User: The target is bacterial NADPH-dependent 7-cyano-7-deazaguanine reductase.

Target sequence: MPKKNESPEYSGLQDKIREMKIEPELDVIENIYADREYWVEYTTTEFTSICPKTGLPDFADLSIRYIPGPFLVEEKSLKLYLNAYRELGIFQENATNKILDDFVAKVKPRYISIDADWNKRGGIGTHVQAEWGDDTGE

Starting binder: MVLWNELSEEEKEEFRRGIREAHRKLRKKGGKTLAGLTRAARRRFRYIRNDRELEQEYTRLFDEFEREWERENQ

Predicted complex (target, then binder):
Amino acid sequence: MPKKNESPEYSGLQDKIREMKIEPELDVIENIYADREYWVEYTTTEFTSICPKTGLPDFADLSIRYIPGPFLVEEKSLKLYLNAYRELGIFQENATNKILDDFVAKVKPRYISIDADWNKRGGIGTHVQAEWGDDTGE
Amino acid sequence: MVLWNELSEEEKEEFRRGIREAHRKLRKKGGKTLAGLTRAARRRFRYIRNDRELEQEYTRLFDEFEREWERENQ
Repeated sequence: MPKKNESPEYSGLQDKIREMKIEPELDVIENIYADREYWVEYTTTEFTSICPKTGLPDFADLSIRYIPGPFLVEEKSLKLYLNAYRELGIFQENATNKILDDFVAKVKPRYISIDADWNKRGGIGTHVQAEWGDDTGE
Repeated sequence: MVLWNELSEEEKEEFRRGIREAHRKLRKKGGKTLAGLTRAARRRFRYIRNDRELEQEYTRLFDEFEREWERENQ
């Protein structure tokens, strides 16, 4: 008999992460300069989530840089959305990519880059860079 | 990863040449956006951290190469 259903930290768990809804959700405002391209950057040194293996907090310097399409992310919603990770058990790489996926889905940027510099624990630090670019219309 | 400001002048010139090449390919296919150029250049230059300085350099070079393209194709 298969044993994969008895291993919750396996591929099934990761599928739940991708479909998980982080509340409050990101919100947007209209980009009234959508006819030109420019970079927008959001940075925070306060990002944190919970390591699923140890139950201890992980901390990161997070940078989100994007070229807007039709929308700008509404900054209060971004702050609250990021704060929701504070109690979430999620691996560092998954947190970074989850933010990317949610940002793309709601804000619909032309291009986005997310850098997460996770603070060292036990002498090991991790940098995760995740990027996405809209390839429609070149 | 390295920072833009840590690159030698030779490495910055190599970056400039690579972006020019990517821009011309983009334009020959009818593309003309900064986002398109940034995406096209991504894999070759991912070793450079995608920070504010690098993004400003993409923007500067895009504007320069757009002006060059327009002059050559009037």

All structures and binding outcomes here are computed, not measured. What does Leu34Val do to the binder?

Reply: Leu34, in helix 2, rests against the target's Glu37 and Ile67 and makes a backbone hydrogen bond to Glu37. The swap is expected to hurt badly, and the mutant has no reliable placement on the target. Valine is shorter and less suited to a helix, so it may fail to reach Ile67.

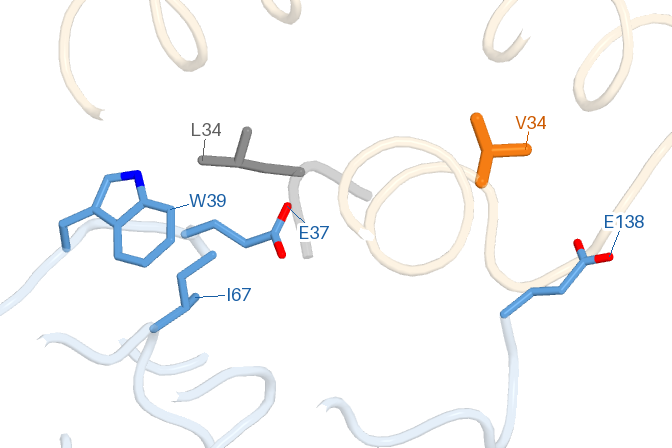
Leu34Val is overlaid on the earlier pose near target Glu37, Trp39 and Ile67, with the old side chain gray, the new one orange and target residues blue. Here and below, any dashes link polar atoms that lie close in one sampled model; the text goes by what most predictions agree on, which may be fewer bonds.

User: What about Arg49Met?

Reply: This loop arginine forms a salt bridge with the target's Asp117. Methionine is expected to hurt a great deal, with no clear binding arrangement emerging. It offers length without charge, which suggests that the charge matters here.

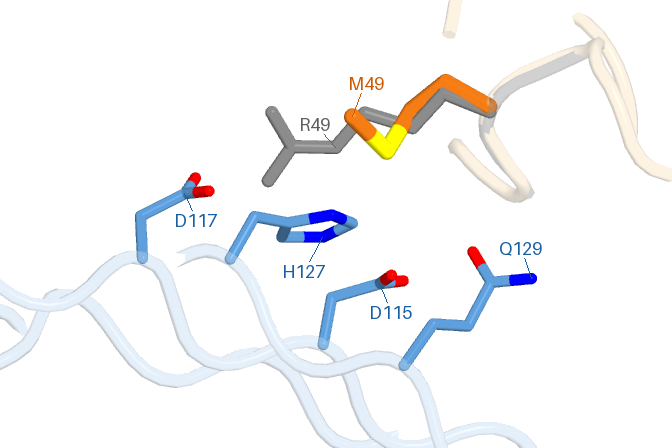
Arg49Met is overlaid on the earlier pose beside target Asp115, Asp117, His127 and Gln129.

User: And Arg42Asn?

Reply: From helix 2, Arg42 lies against the target's Glu131 in a salt bridge. The swap is expected to make little difference. Asparagine hydrogen-bonds to target Tyr111 and Glu131, while binder Arg39 and Arg46 gain salt bridges to target Asp135 and Glu131, respectively, which may compensate. The starting sequence remains the working design.

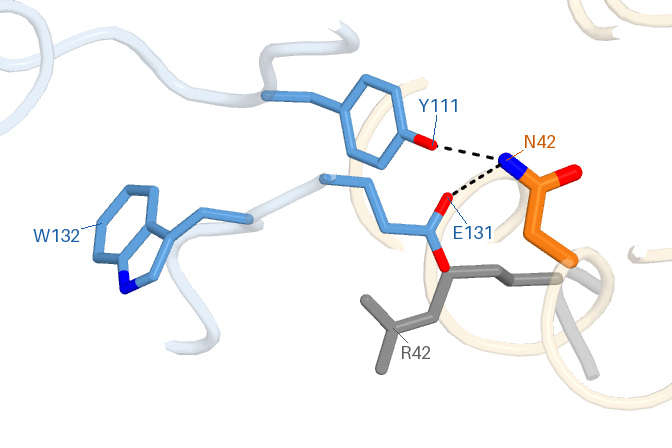
Arg42Asn is shown with target Tyr111, Glu131 and Trp132.

User: How does Gln56Glu fare?

Reply: Gln56, in helix 3, has no lasting contact with the target. Glutamate is expected neither to help nor to hurt, and is not kept. It finds no steady partner either, so the added charge is probably too distant to matter.

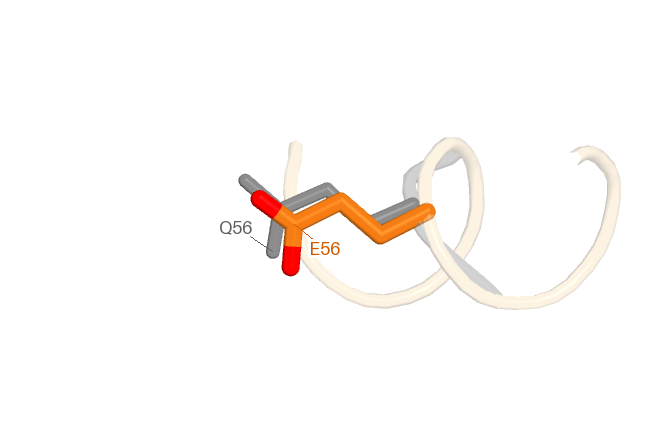
Gln56Glu is shown with no target residue near enough to draw.

User: What happens with Asp51Tyr?

Reply: Asp51 sits in a loop and only grazes the target's Arg65. Even so, the swap is expected to hurt severely, leaving no dependable bound structure. That faint contact does not explain the result, though tyrosine's bulk might disturb the loop.

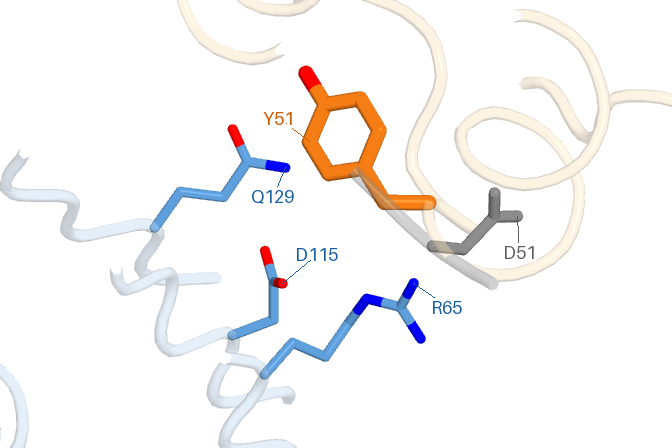
Asp51Tyr appears beside target Arg65, Asp115 and Gln129.

User: What about Glu55Lys?

Reply: Glu55, in helix 3, leans on the target's Trp39 and Arg65 and forms a salt bridge with the latter. Reversing its charge is expected to hurt greatly. The mutant cannot be placed with confidence, plausibly because lysine repels that arginine.

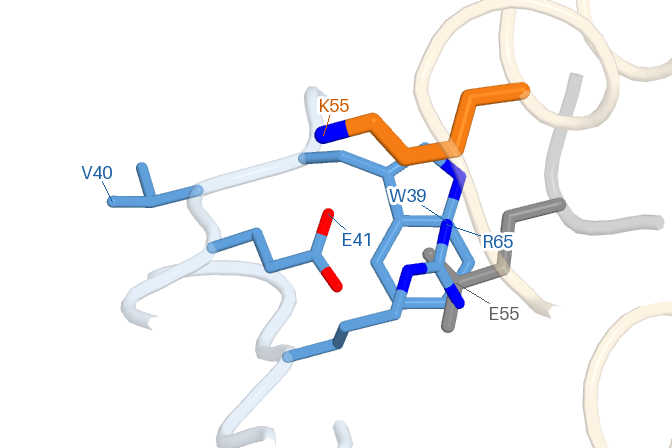
Glu55Lys is drawn with target Trp39, Glu41 and Arg65.

User: And Ala35Trp?

Reply: Ala35, in helix 2, touches the target's Arg110 and makes a backbone hydrogen bond to its Glu37. Tryptophan is expected to hurt badly, and no convincing complex results. The likely trouble is size, since a large ring would need room where the helix approaches the target closely.

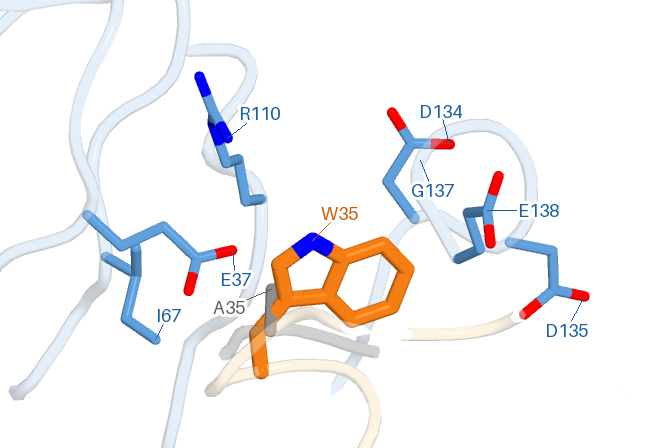
Ala35Trp is shown among target residues including Glu37, Ile67 and Arg110.

User: How does Glu55Leu fare?

Reply: This again replaces the glutamate that contacts target Trp39 and pairs with target Arg65. It is expected to help greatly, and the mutant becomes the working design. Leucine packs against both residues and adds a backbone hydrogen bond to Trp39. Elsewhere, binder Arg39 gains a salt bridge to target Asp135, and binder Asn50 a hydrogen bond to target Tyr111. Nonpolar packing against the tryptophan ring and the arginine's carbon chain seems worth more than the charge pair.

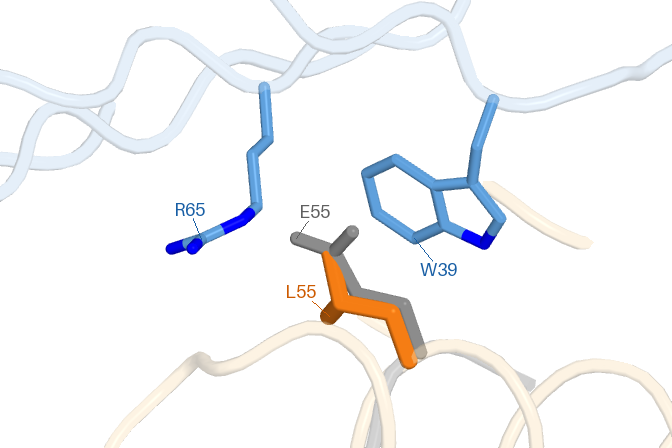
Glu55Leu appears with target Trp39 and Arg65.

User: What does Asn50Ala do?

Reply: In the working design, this loop asparagine hydrogen-bonds to the target's Tyr111 and Ser113, makes backbone hydrogen bonds with its Arg65 and Gln129, and rests on Gln129. Predicted binding is about unchanged, and asparagine stays. Alanine retains only the backbone bond to Gln129. The other bonds may bring little net gain, as polar groups must give up bonds to water to form them.

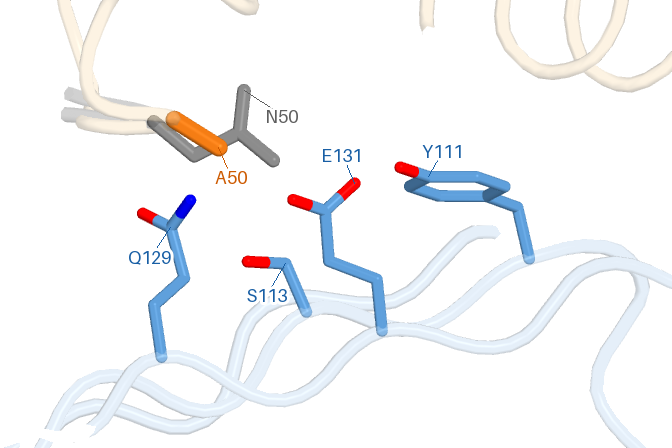
Asn50Ala is drawn with target Tyr111, Ser113, Gln129 and Glu131.

User: And Gly36Asp?

Reply: Gly36, in helix 2, makes no consistent contact with the target. The swap is expected to hurt. Aspartate makes none either, so direct contacts offer no explanation, although repulsion from the target's nearby Glu138 is possible.

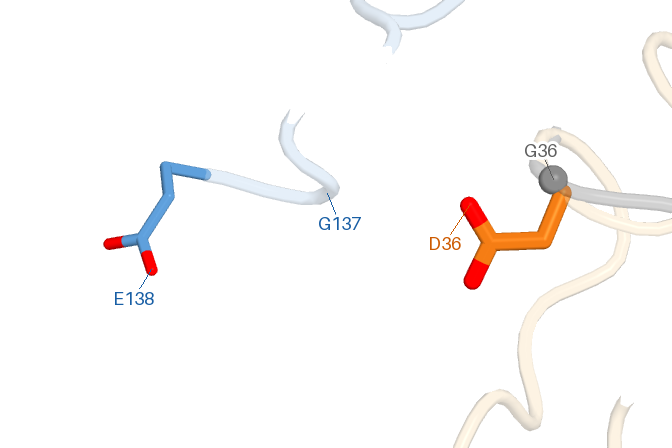
Gly36Asp is shown near target Gly137 and Glu138.

User: What about Thr38Trp?

Reply: Thr38, in helix 2, sits against the target's Trp39 and Tyr111. Tryptophan here is expected to hurt. It keeps both contacts and hydrogen-bonds to Tyr111, but binder Asn50 loses its own bond to that tyrosine, and binder Arg42 stops packing against target Glu131. The big ring may fit only by shifting its neighbors.

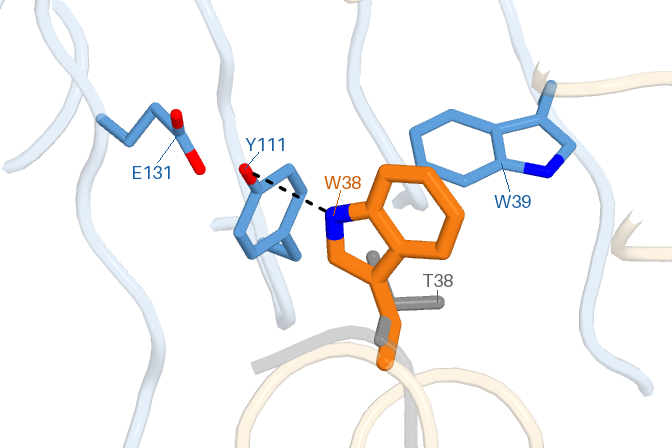
Thr38Trp appears with target Trp39, Tyr111 and Glu131.

User: What happens with Leu34Gly?

Reply: This removes the side chain that meets target Glu37 and Ile67. It is expected to hurt severely, and the mutant's position on the target becomes uncertain. Together with the valine result, this suggests that the site needs leucine's reach, its preference for a helix, or both.

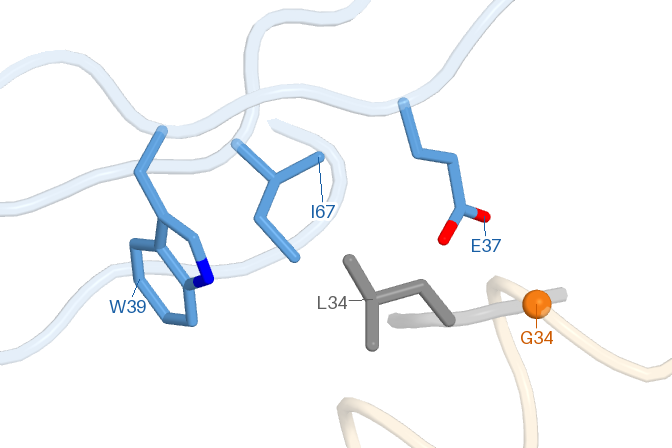
Leu34Gly is drawn beside target Glu37, Trp39 and Ile67.

User: And Thr38Ile?

Reply: The threonine again starts out against target Trp39 and Tyr111. Isoleucine is expected to help, and it joins Leu55 in the working design. It touches the same two rings, although binder Leu34 no longer packs against target Glu37. Isoleucine is branched like threonine but nonpolar, so it probably suits this aromatic surface without tryptophan's bulk.

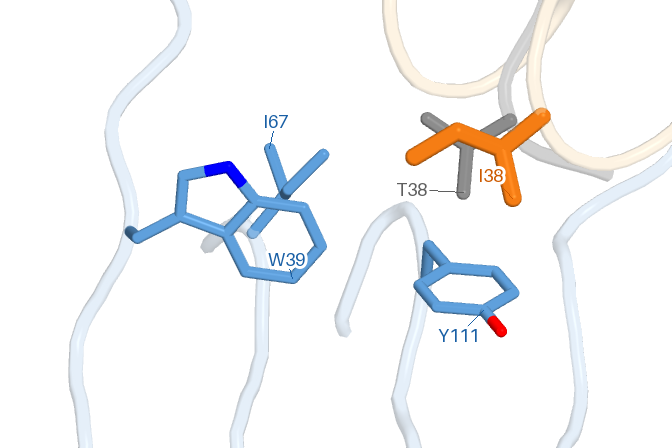
Thr38Ile is shown with target Trp39, Ile67 and Tyr111.

User: How does Arg39Val fare?

Reply: The binder's Arg39, in helix 2, lies along target Gly133, Asp135 and Glu138, forms salt bridges with both acids, and hydrogen-bonds to the backbone of target Asp134. The swap is expected to help and is carried into the working design. Valine keeps only the packing with Gly133 and Asp135, while binder Lys32 gains a backbone-to-backbone hydrogen bond with target Gly137. A compact side chain may let this target loop settle closer, outweighing the lost salt bridges.

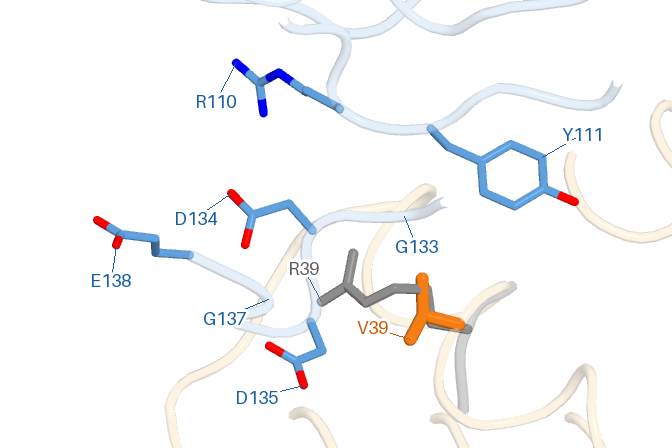
Arg39Val appears among target residues including Gly133, Asp134, Asp135, Gly137 and Glu138.

User: What does Leu55Phe do?

Reply: Leu55 nestles against the target's Trp39 and Arg65. Phenylalanine is expected to hurt, so leucine stays. The ring still meets Trp39 but trades Arg65 for target Tyr111, while binder Asn50 gains a backbone hydrogen bond to Arg65. Being nonpolar is apparently not enough, and leucine's shape seems to fit better.

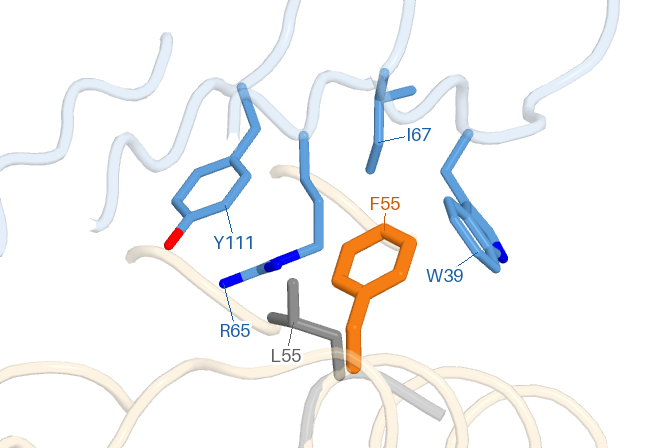
Leu55Phe is drawn with target Trp39, Arg65, Ile67 and Tyr111.

User: What about Phe62Tyr?

Reply: Phe62, in helix 3, just brushes the target's Glu37. No real change is expected, and the swap is not kept. Tyrosine's contact is equally faint, so its hydroxyl appears to add nothing useful.

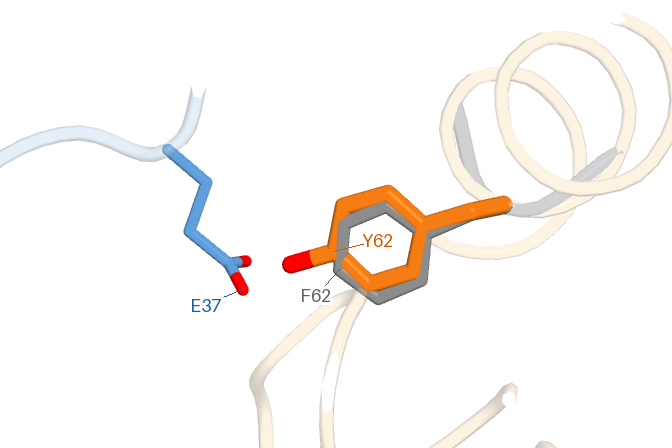
Phe62Tyr is shown near target Glu37.

User: Which design ranks highest overall?

Reply: It is the working design carrying Thr38Ile + Arg39Val + Glu55Leu. Together these swaps are expected to help greatly relative to the start, and the interface is predicted with confidence.

Final binder: MVLWNELSEEEKEEFRRGIREAHRKLRKKGGKTLAGLIVAARRRFRYIRNDRELLQEYTRLFDEFEREWERENQ

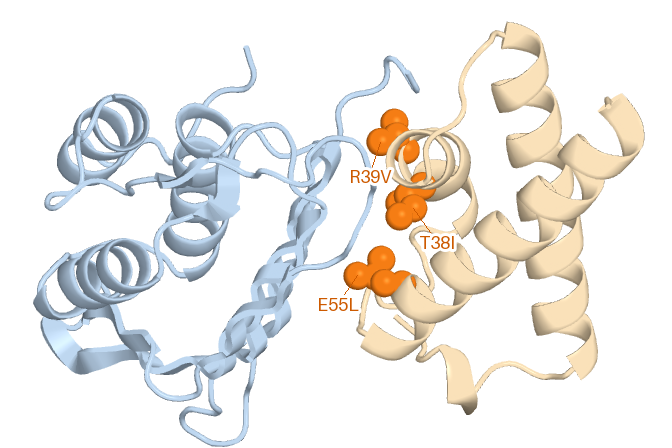
The whole final complex shows the target in pale blue and the binder in pale orange, with side chains that differ from the start as orange spheres.

User: What does this target want from a binder?

Reply: The predictions favor medium-sized aliphatic side chains around the target's Trp39. Binder Leu34, Ile38 and Leu55 all touch that ring, and they also reach target Ile67, Tyr111 and Arg65, respectively. Nearby, compact residues are preferred: alanine over tryptophan at binder position 35, and valine over arginine at 39. Backbone hydrogen bonds tie binder positions 34 and 35 to target Glu37.

A positive charge is favored at binder position 49, where arginine pairs with target Asp115 and Asp117 in the final design. Other polar contacts look more negotiable, since binder Arg42 and Asn50 each tolerate the one replacement tried, and conservative swaps at 56 and 62 change little.

On the binder, the predictions argue against shortening Leu34, placing large aromatic rings at 35, 38, 51 or 55, and introducing a positive charge at 55 or a negative one at 36. Overall, they favor snug nonpolar packing over simply adding hydrogen bonds and salt bridges.